# Designing an antibody against a DUF2007 domain-containing protein

The binder covers a largely helical surface of a DUF2007 domain-containing protein from Gammaproteobacteria, where exposed hydrophobic side chains lie among polar ones, with loops alongside. All structures here are models, and every effect on binding is predicted by scoring their interfaces, not measured.

Target: MKPVYHPQNTIEAHLIRGMLAQQGIECVIQGEYLQGGLGELPMAGTLAVLVSENTFDSAREIIASYEQSLLA

Starting antibody Fv: VH: EVQLVESGGGVVQPGRSLRLSCAASGFTFSISWMHWVRQAPGKGLEWVAVIGHNGDEKYYADSVKGRFTISRDNSKSTLYLQMNNLRAEDTAVYYCARAGYPDDELTIYLGSTLDYWGQGTLVTVSS VL: QSVLTQPPSVSAAPGQKVTISCSGSSSNIGLLGVSWYQQLPGTAPKLLIYDNNKRPSGIPDRFSGSKSGTSATLGITGLQTGDEADYYCGTWDVRLNALVFGGGTKLTVL

Co-folded model of the target and the binder:
């Protein structure tokens, strides 16, 4: 498993998961539950989307397209 | 069986407030992302807000930002929408809906799928 | 103006086939799975298709979905009078940071 993207927050993490799932790419979101359960998520830099090494290049292409769509 | 039951709708004057509730049953509410969607009479669907499973992440349509607050109480399996400073254009049936995939284990895709909907509660903002 | 564009209405005879289009952009349909909702008169919307082309249990296979580029299509074959409804496409838009719907398509079975 390799990190392919570091989301800013949980909603972005799940958007990336959804984009990858459309192309049959499974992923794991690391760091989603690192808080003490008080409803805070202060570790935006600790979220990571991990994919298998086999699917890393394909996942990067999808994420690059997403990153382009964010640019006005 | 998944059930979502909205309540709290009614007739109110412009500028007033109203609180909607959505009672959830038949699923694990505390791990589900929840939405409010509204529909003005004779019009299409308009997304209002979403809240993450633990209540920390909240997103709103531009038309309601600063006036509406989505919240949840996982111990009561209840979703809420506090609507302040109501306007005539807020007149609609308000639906609560669950984000999820009906044939997948608890995979939640925020913006992709609203797999179960309540029957709605009508809010009328009129003088 | 709806972010996603649907025709306002379509019609066909019983037993015929119809398609309903949903046109979006690179910030929504171009990135994310599309869902379709059926709203029968006087009822709440119901999920019909998710993740572009998947059917929930209980939805007959005469309902189908597809996506190409920034457009999605709902197909209905073997039309029945009970299919008269409003149909909405929906997905997330990453620029708006919002769930977006099409304006709805009224299907009439003549």
């Amino acid at each position: 498993m390799k990190p392919v993207y570091h989301p800013q927050n949980t909603i972005e993490a799940h958007l990336i998961r959804g984009m990858l799932a459309q192309q049959g790419i499974e992923c794991v979101i690391q760091g989603e539950y690192l808080q003490g359960g008080l409803g805070e998520l202060p570790m935006a830099g600790t979220l990571a989307v991990l994919v298998s090494e086999n699917t890393f290049d394909s996942a990067r292409e999808i994420i690059a397209s997403y990153e382009q769509s964010l640019l006005a | 069986e998944v059930q979502l039951v909205e309540s709290g709708g009614g007739v109110v004057q412009p500028g007033r407030s109203l609180r909607l509730s959505c009672a959830a049953s038949g699923f694990t509410f505390s791990i589900s992302w929840m939405h409010w969607v509204r529909q003005a009479p004779g019009k299409g669907l308009e997304w209002v807000a979403v809240i993450g499973h633990n209540g920390d992440e909240k997103y709103y349509a531009d038309s309601v930002k600063g006036r509406f607050t989505i919240s949840r109480d996982n111990s009561k399996s209840t979703l809420y929408l506090q609507m302040n400073n109501l306007r005539a254009e807020d007149t609609a049936v308000y639906y609560c809906a669950r984000a999820g995939y009906p044939d997948d284990e608890l995979t939640i895709y925020l913006g992709s799928t609203l797999d179960y909907w309540g029957q709605g509660t009508l809010v009328t903002v009129s003088s | 103006q709806s972010v996603l564009t649907q025709p306002p209405s379509v019609s066909a005879a019983p037993g015929q086939k119809v398609t309903i289009s949903c046109s979006g952009s690179s910030s929504n349909i171009g990135l994310l799975g599309v869902s379709w909702y059926q709203q029968l008169p006087g009822t709440a919307p119901k999920l019909l298709i998710y993740d572009n082309n998947k059917r929930p249990s209980g939805i007959p296979d005469r309902f189908s979905g597809s996506k190409s580029g920034t457009s999605a299509t709902l197909g209905i074959t073997g039309l029945q009078t009970g299919d008269e409804a409003d149909y909405y496409c929906g997905t997330w838009d990453v620029r708006l940071n919002a769930l977006v719907f099409g304006g709805g398509t009224k299907l009439t079975v003549l």

The prefixes H: and L: mark the heavy and light chains, and target residues carry no prefix. Numbering is sequential along each chain.

At the start, the heavy chain meets Thr10 and Ile11. CDR-L1 covers Leu15, Met19, Gln22 and Tyr66, while CDR-L3 stretches from Ile11 to Leu70. Each candidate is made from the best design so far and compared with it.

1. The prediction for L:L32W is a setback. In CDR-L1, L:Leu32 rests against the helical residues Leu15 and Met19. With tryptophan, the binder cannot be placed reliably, perhaps because the rigid double ring is too bulky for this hydrophobic patch. Leucine stays.

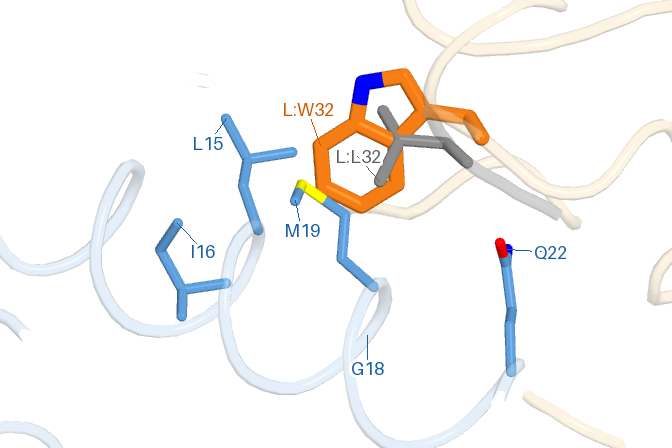
L:L32W near Leu15, Met19 and Gln22, with the old side chain gray, the new one orange and target residues blue. Here and below, any dashes link polar atoms that lie close in one sampled model; only those that persist from model to model count as bonds in the text.

2. With L:L31W, the binder is expected to hold the target less firmly. L:Leu31, in the same loop, contacts Met19 and Tyr66 while its backbone hydrogen-bonds to Gln22. The variant has no dependable pose, so crowding is only a plausible explanation. The swap is dropped.

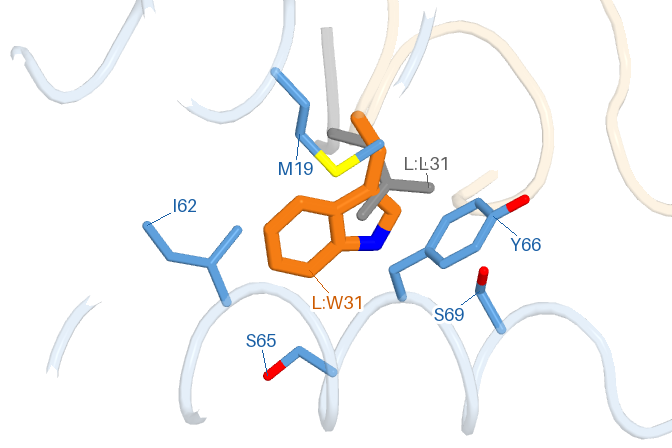
L:L31W beside Met19, Tyr66 and Ser69.

3. The computed effect of L:L31Q on binding is unfavorable. Glutamine puts a polar amide where leucine meets Met19 and Tyr66, and the pose is again uncertain. Together with tryptophan, this suggests that both shape and hydrophobic character matter, and leucine remains.

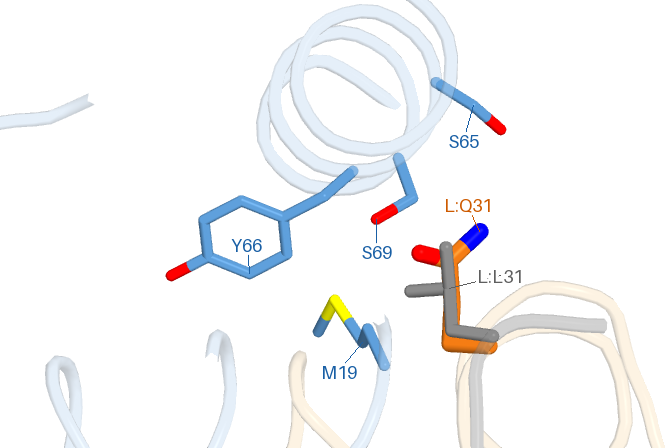
L:L31Q with Met19, Ser65, Tyr66 and Ser69.

4. After L:L32V, the predicted affinity is about the same. The shorter valine keeps Leu15 but misses Met19, and the binder shifts. H:Tyr59 gains contact with Asn9, while L:Trp92 leaves Leu15 and both L:Leu31 and framework residue L:Lys67 lose hydrogen bonds to Gln22. A smaller aliphatic residue seems tolerable, but is not adopted.

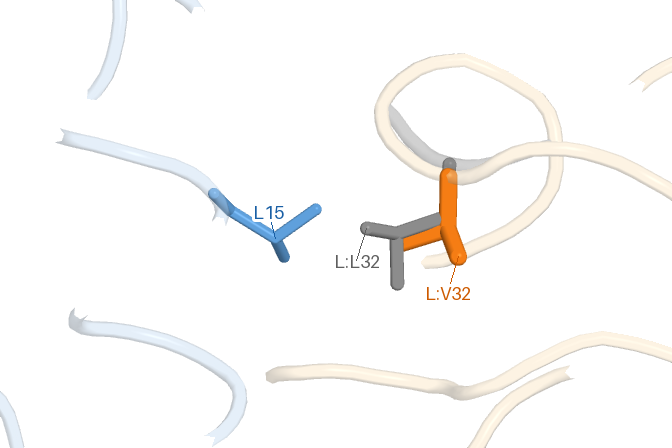
L:L32V beside Leu15, with the old binder laid onto the new pose.

5. Here is what H:D56R, L:S27M, L:L31Y and L:W92Y do together: they lower the modelled affinity. Beforehand, H:Asp56 in CDR-H2 has no stable contact and L:Ser27 in CDR-L1 only grazes Ser69. L:Leu31 covers Met19 and Tyr66, and L:Trp92 in CDR-L3 covers Ile11 and Leu15. Disturbing those last two packing sites could explain the loss, but the new pose is unreliable and no swap is isolated. All four are dropped.

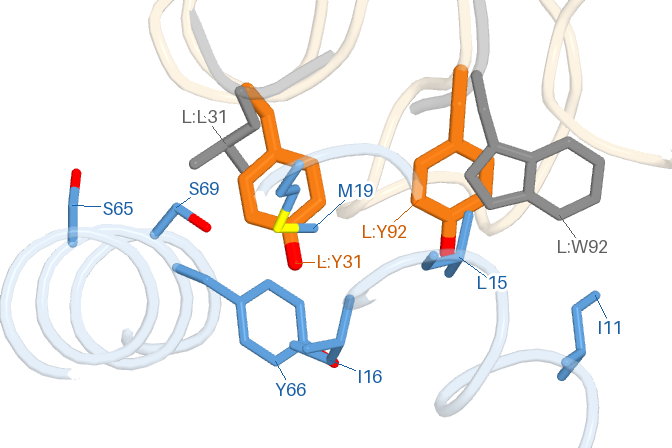
L:L31Y and L:W92Y near Ile11, Leu15, Met19 and Tyr66, with the variant laid onto the earlier pose.

6. For H:L110P, the prediction is a neutral change. This CDR-H3 leucine has no consistent partner, whereas proline meets Ile11 and His14, and H:Ile108 now reaches Glu32 and Tyr33. The contacts do not explain why this extra packing brings no benefit. Leucine is retained.

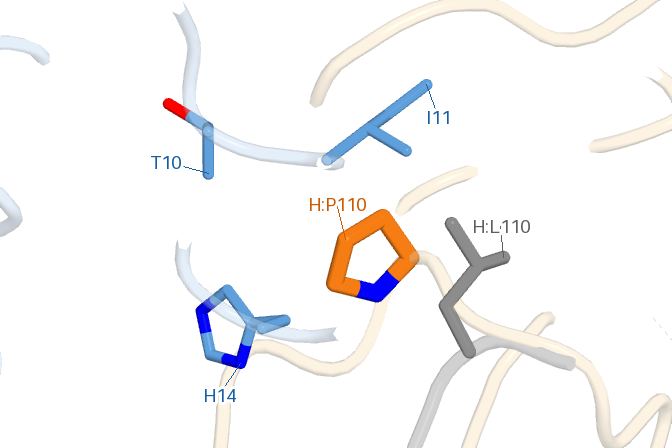
H:L110P with Thr10, Ile11 and His14.

7. With H:H53L, the modelled binder holds the target about as firmly. The CDR-H2 histidine only brushes the loop residues Glu32 and Tyr33, and leucine makes no lasting contact. Little seems to be lost or gained, and the swap is set aside.

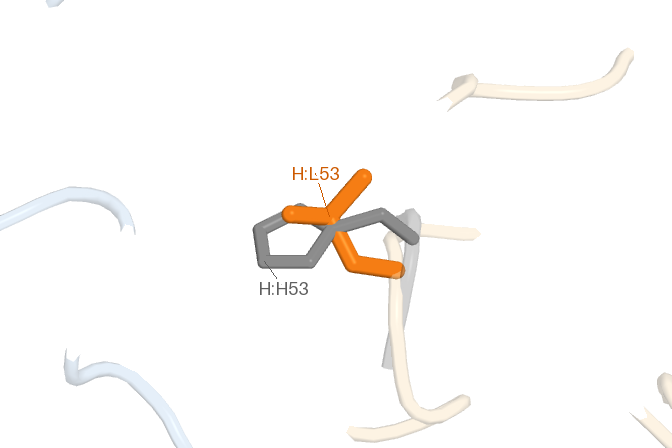
H:H53L, with the old binder laid onto the new pose and no target residue close enough to draw.

8. The predicted effect of L:N97F on binding is strongly favorable. In CDR-L3, asparagine hardly reaches Ile11, but phenylalanine lies against both Ile11 and Asn9. Elsewhere, H:Tyr59 gains contact with Asn9, and the L:Ser26 backbone hydrogen-bonds to Ser69. A nonpolar ring probably shields the isoleucine from water much better than a small amide can. This becomes the best design so far.

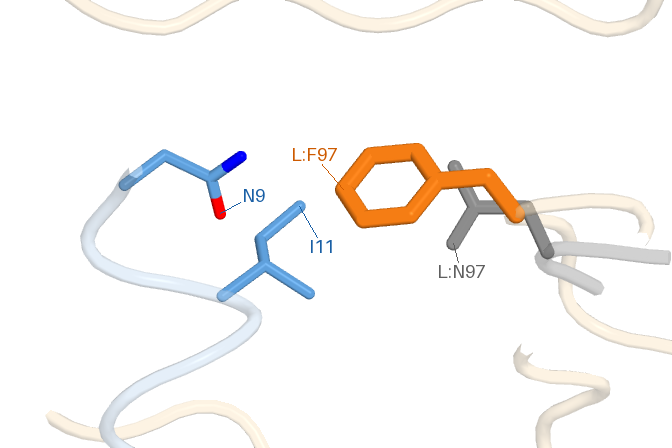
L:N97F beside Asn9 and Ile11.

9. After H:H53Y, the computed affinity is essentially unchanged. Histidine is out of steady contact in this design, while tyrosine hydrogen-bonds to the backbone of Tyr33. Meanwhile H:Leu110 loses a contact it has with Ile11 in the best design so far, possibly offsetting the gain. The candidate is not kept.

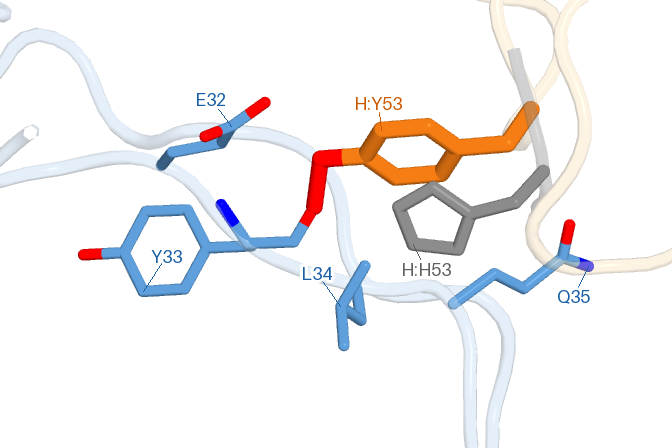
H:H53Y with Glu32, Tyr33, Leu34 and Gln35.

10. Here is what H:Y59I does: it lowers predicted affinity. The CDR-H2 tyrosine spans Asn9 and Ile11, whereas isoleucine reaches only Ile11. H:Glu57 picks up Asn9, but apparently cannot substitute for the broad ring. Tyrosine stays.

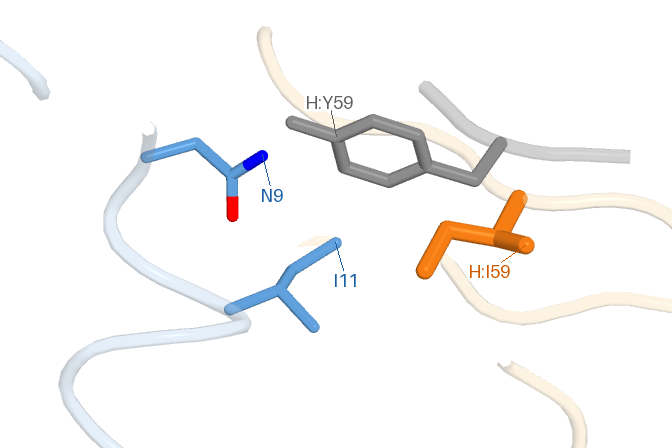
H:Y59I near Asn9 and Ile11.

11. The prediction for L:L32Y is a large setback. Leucine's fit against Leu15 and Met19 gives way to a complex with no trustworthy pose. Both aromatic replacements here fare poorly, suggesting little room for a ring, and the swap is discarded.

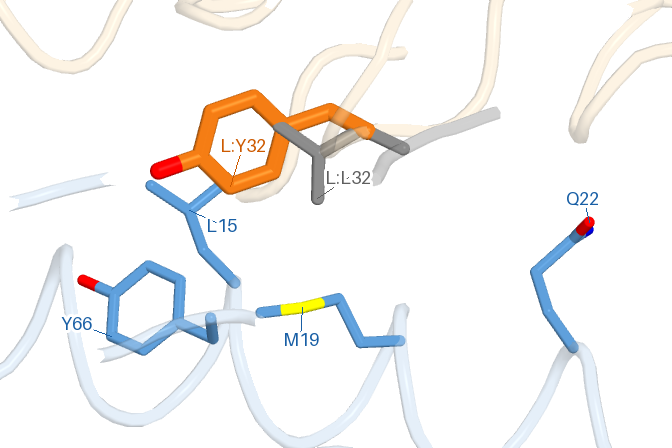
L:L32Y among Leu15, Met19, Gln22 and Tyr66.

12. With H:Y109K, the binder is expected to hold on about as firmly. This CDR-H3 tyrosine only skims His14, and lysine finds no regular partner. The side chain seems to contribute little, and the best design so far stands.

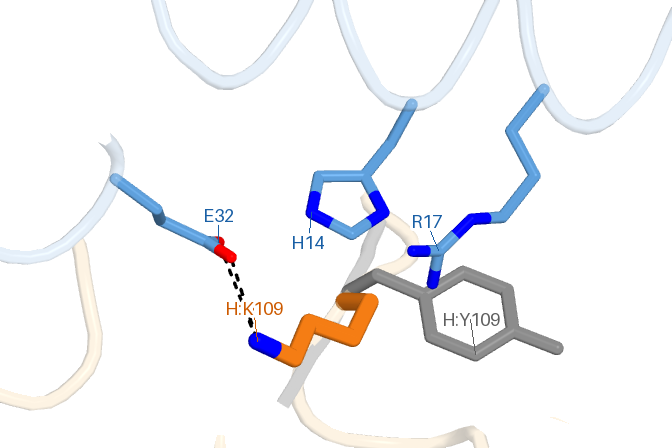
H:Y109K near His14, Arg17 and Glu32.

13. The modelled effect of L:L32P on binding is unfavorable. Leucine's packing is reduced to glancing contacts with Leu15, Met19 and Gln22. The tolerated valine keeps a proper contact with Leu15, so losing it may be what matters, although proline also constrains the backbone. Leucine remains.

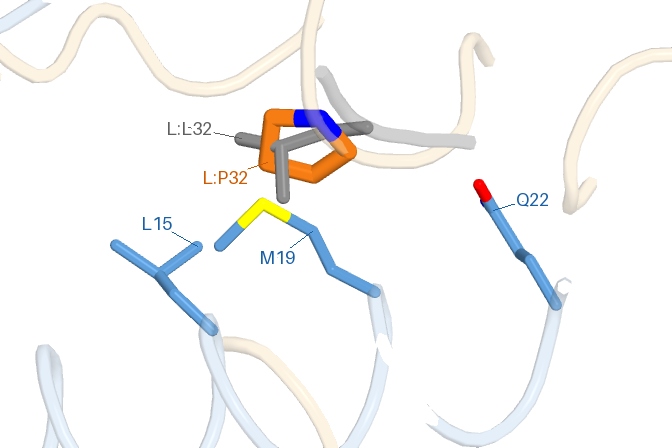
L:L32P with Leu15, Met19 and Gln22.

14. After L:G33V, the predicted affinity is higher. At this stage the CDR-L1 glycine makes only marginal contact with Gln22, whereas valine sits against it. Glutamine has a nonpolar stem beneath its amide, so a small hydrophobic neighbor may fill useful space. The swap is carried forward with L:N97F.

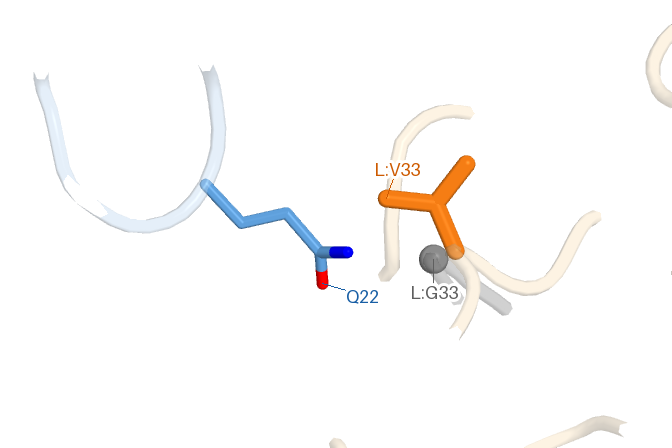
L:G33V beside Gln22.

15. Here is what H:W33F, H:G52I, H:H53Y and H:L106E do together: they raise computed affinity. In CDR-H1, H:Phe33 keeps tryptophan's contacts with Thr10 and Ile11 and adds His14. Two previously unengaged CDR-H2 positions join in: H:Ile52 covers Thr10 and Ile11, and H:Tyr53 meets Thr10, Glu32, Tyr33 and Leu34, hydrogen-bonding to Glu32. In CDR-H3, neither H:Leu106 nor its replacement has a stable contact. Elsewhere, H:Val50 gains Ile11, H:Glu57 gains Asn9 and L:Leu31 gains Ser69, while L:Lys67 loses its hydrogen bond to Gln22. Fuller packing around Thr10 and Ile11 is a plausible cause, but no single swap can take credit, and H:H53Y alone is neutral in candidate 9. All four are kept.

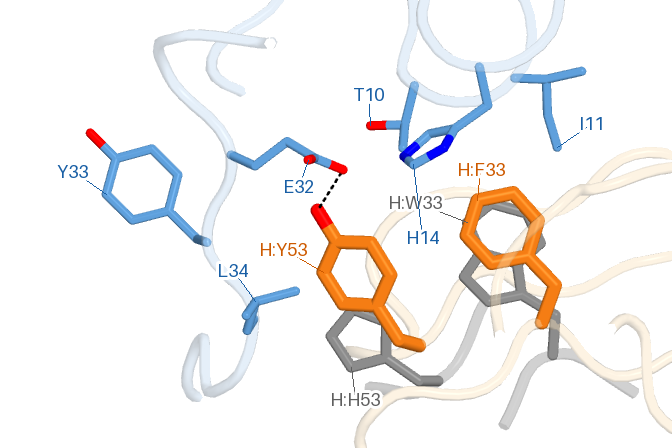
H:W33F and H:H53Y with Thr10, Ile11, His14, Glu32, Tyr33 and Leu34.

Candidate 15 is the best overall, combining L:G33V, L:N97F, H:W33F, H:G52I, H:H53Y and H:L106E. Its interface is modelled with confidence, and it is predicted to bind far better than the starting antibody.

Final design: VH: EVQLVESGGGVVQPGRSLRLSCAASGFTFSISFMHWVRQAPGKGLEWVAVIIYNGDEKYYADSVKGRFTISRDNSKSTLYLQMNNLRAEDTAVYYCARAGYPDDEETIYLGSTLDYWGQGTLVTVSS VL: QSVLTQPPSVSAAPGQKVTISCSGSSSNIGLLVVSWYQQLPGTAPKLLIYDNNKRPSGIPDRFSGSKSGTSATLGITGLQTGDEADYYCGTWDVRLFALVFGGGTKLTVL

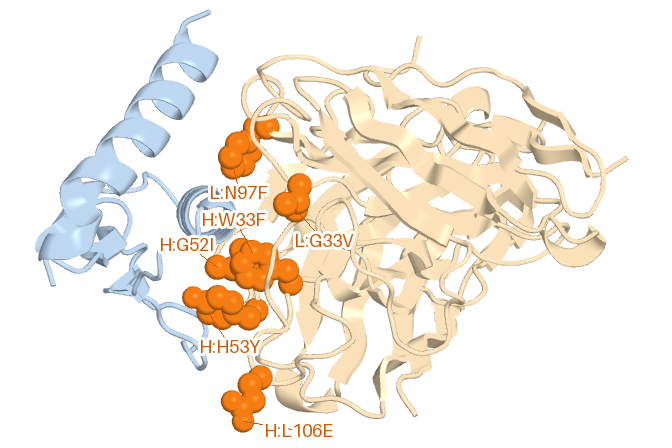
The final complex, with the target pale blue, the binder pale orange and side chains that differ from the start as orange spheres.

What does this target want from a binder? The predictions favor hydrophobic cover around Ile11, most clearly from the aromatic rings of L:Phe97 and H:Tyr59, with L:Trp92 bridging to Leu15. H:Phe33, H:Ile52 and H:Tyr53, supported only as part of a group, extend that cover toward His14 and the Glu32 loop, while H:Glu57 supplies hydrogen bonds to Thr10.

Against Leu15, Met19, Gln22 and Tyr66, the predictions favor modest aliphatic side chains: L:Leu31, L:Leu32 and L:Val33. They argue against replacing L:Leu31 with tryptophan or glutamine, L:Leu32 with a large aromatic or proline, and H:Tyr59 with the shorter isoleucine.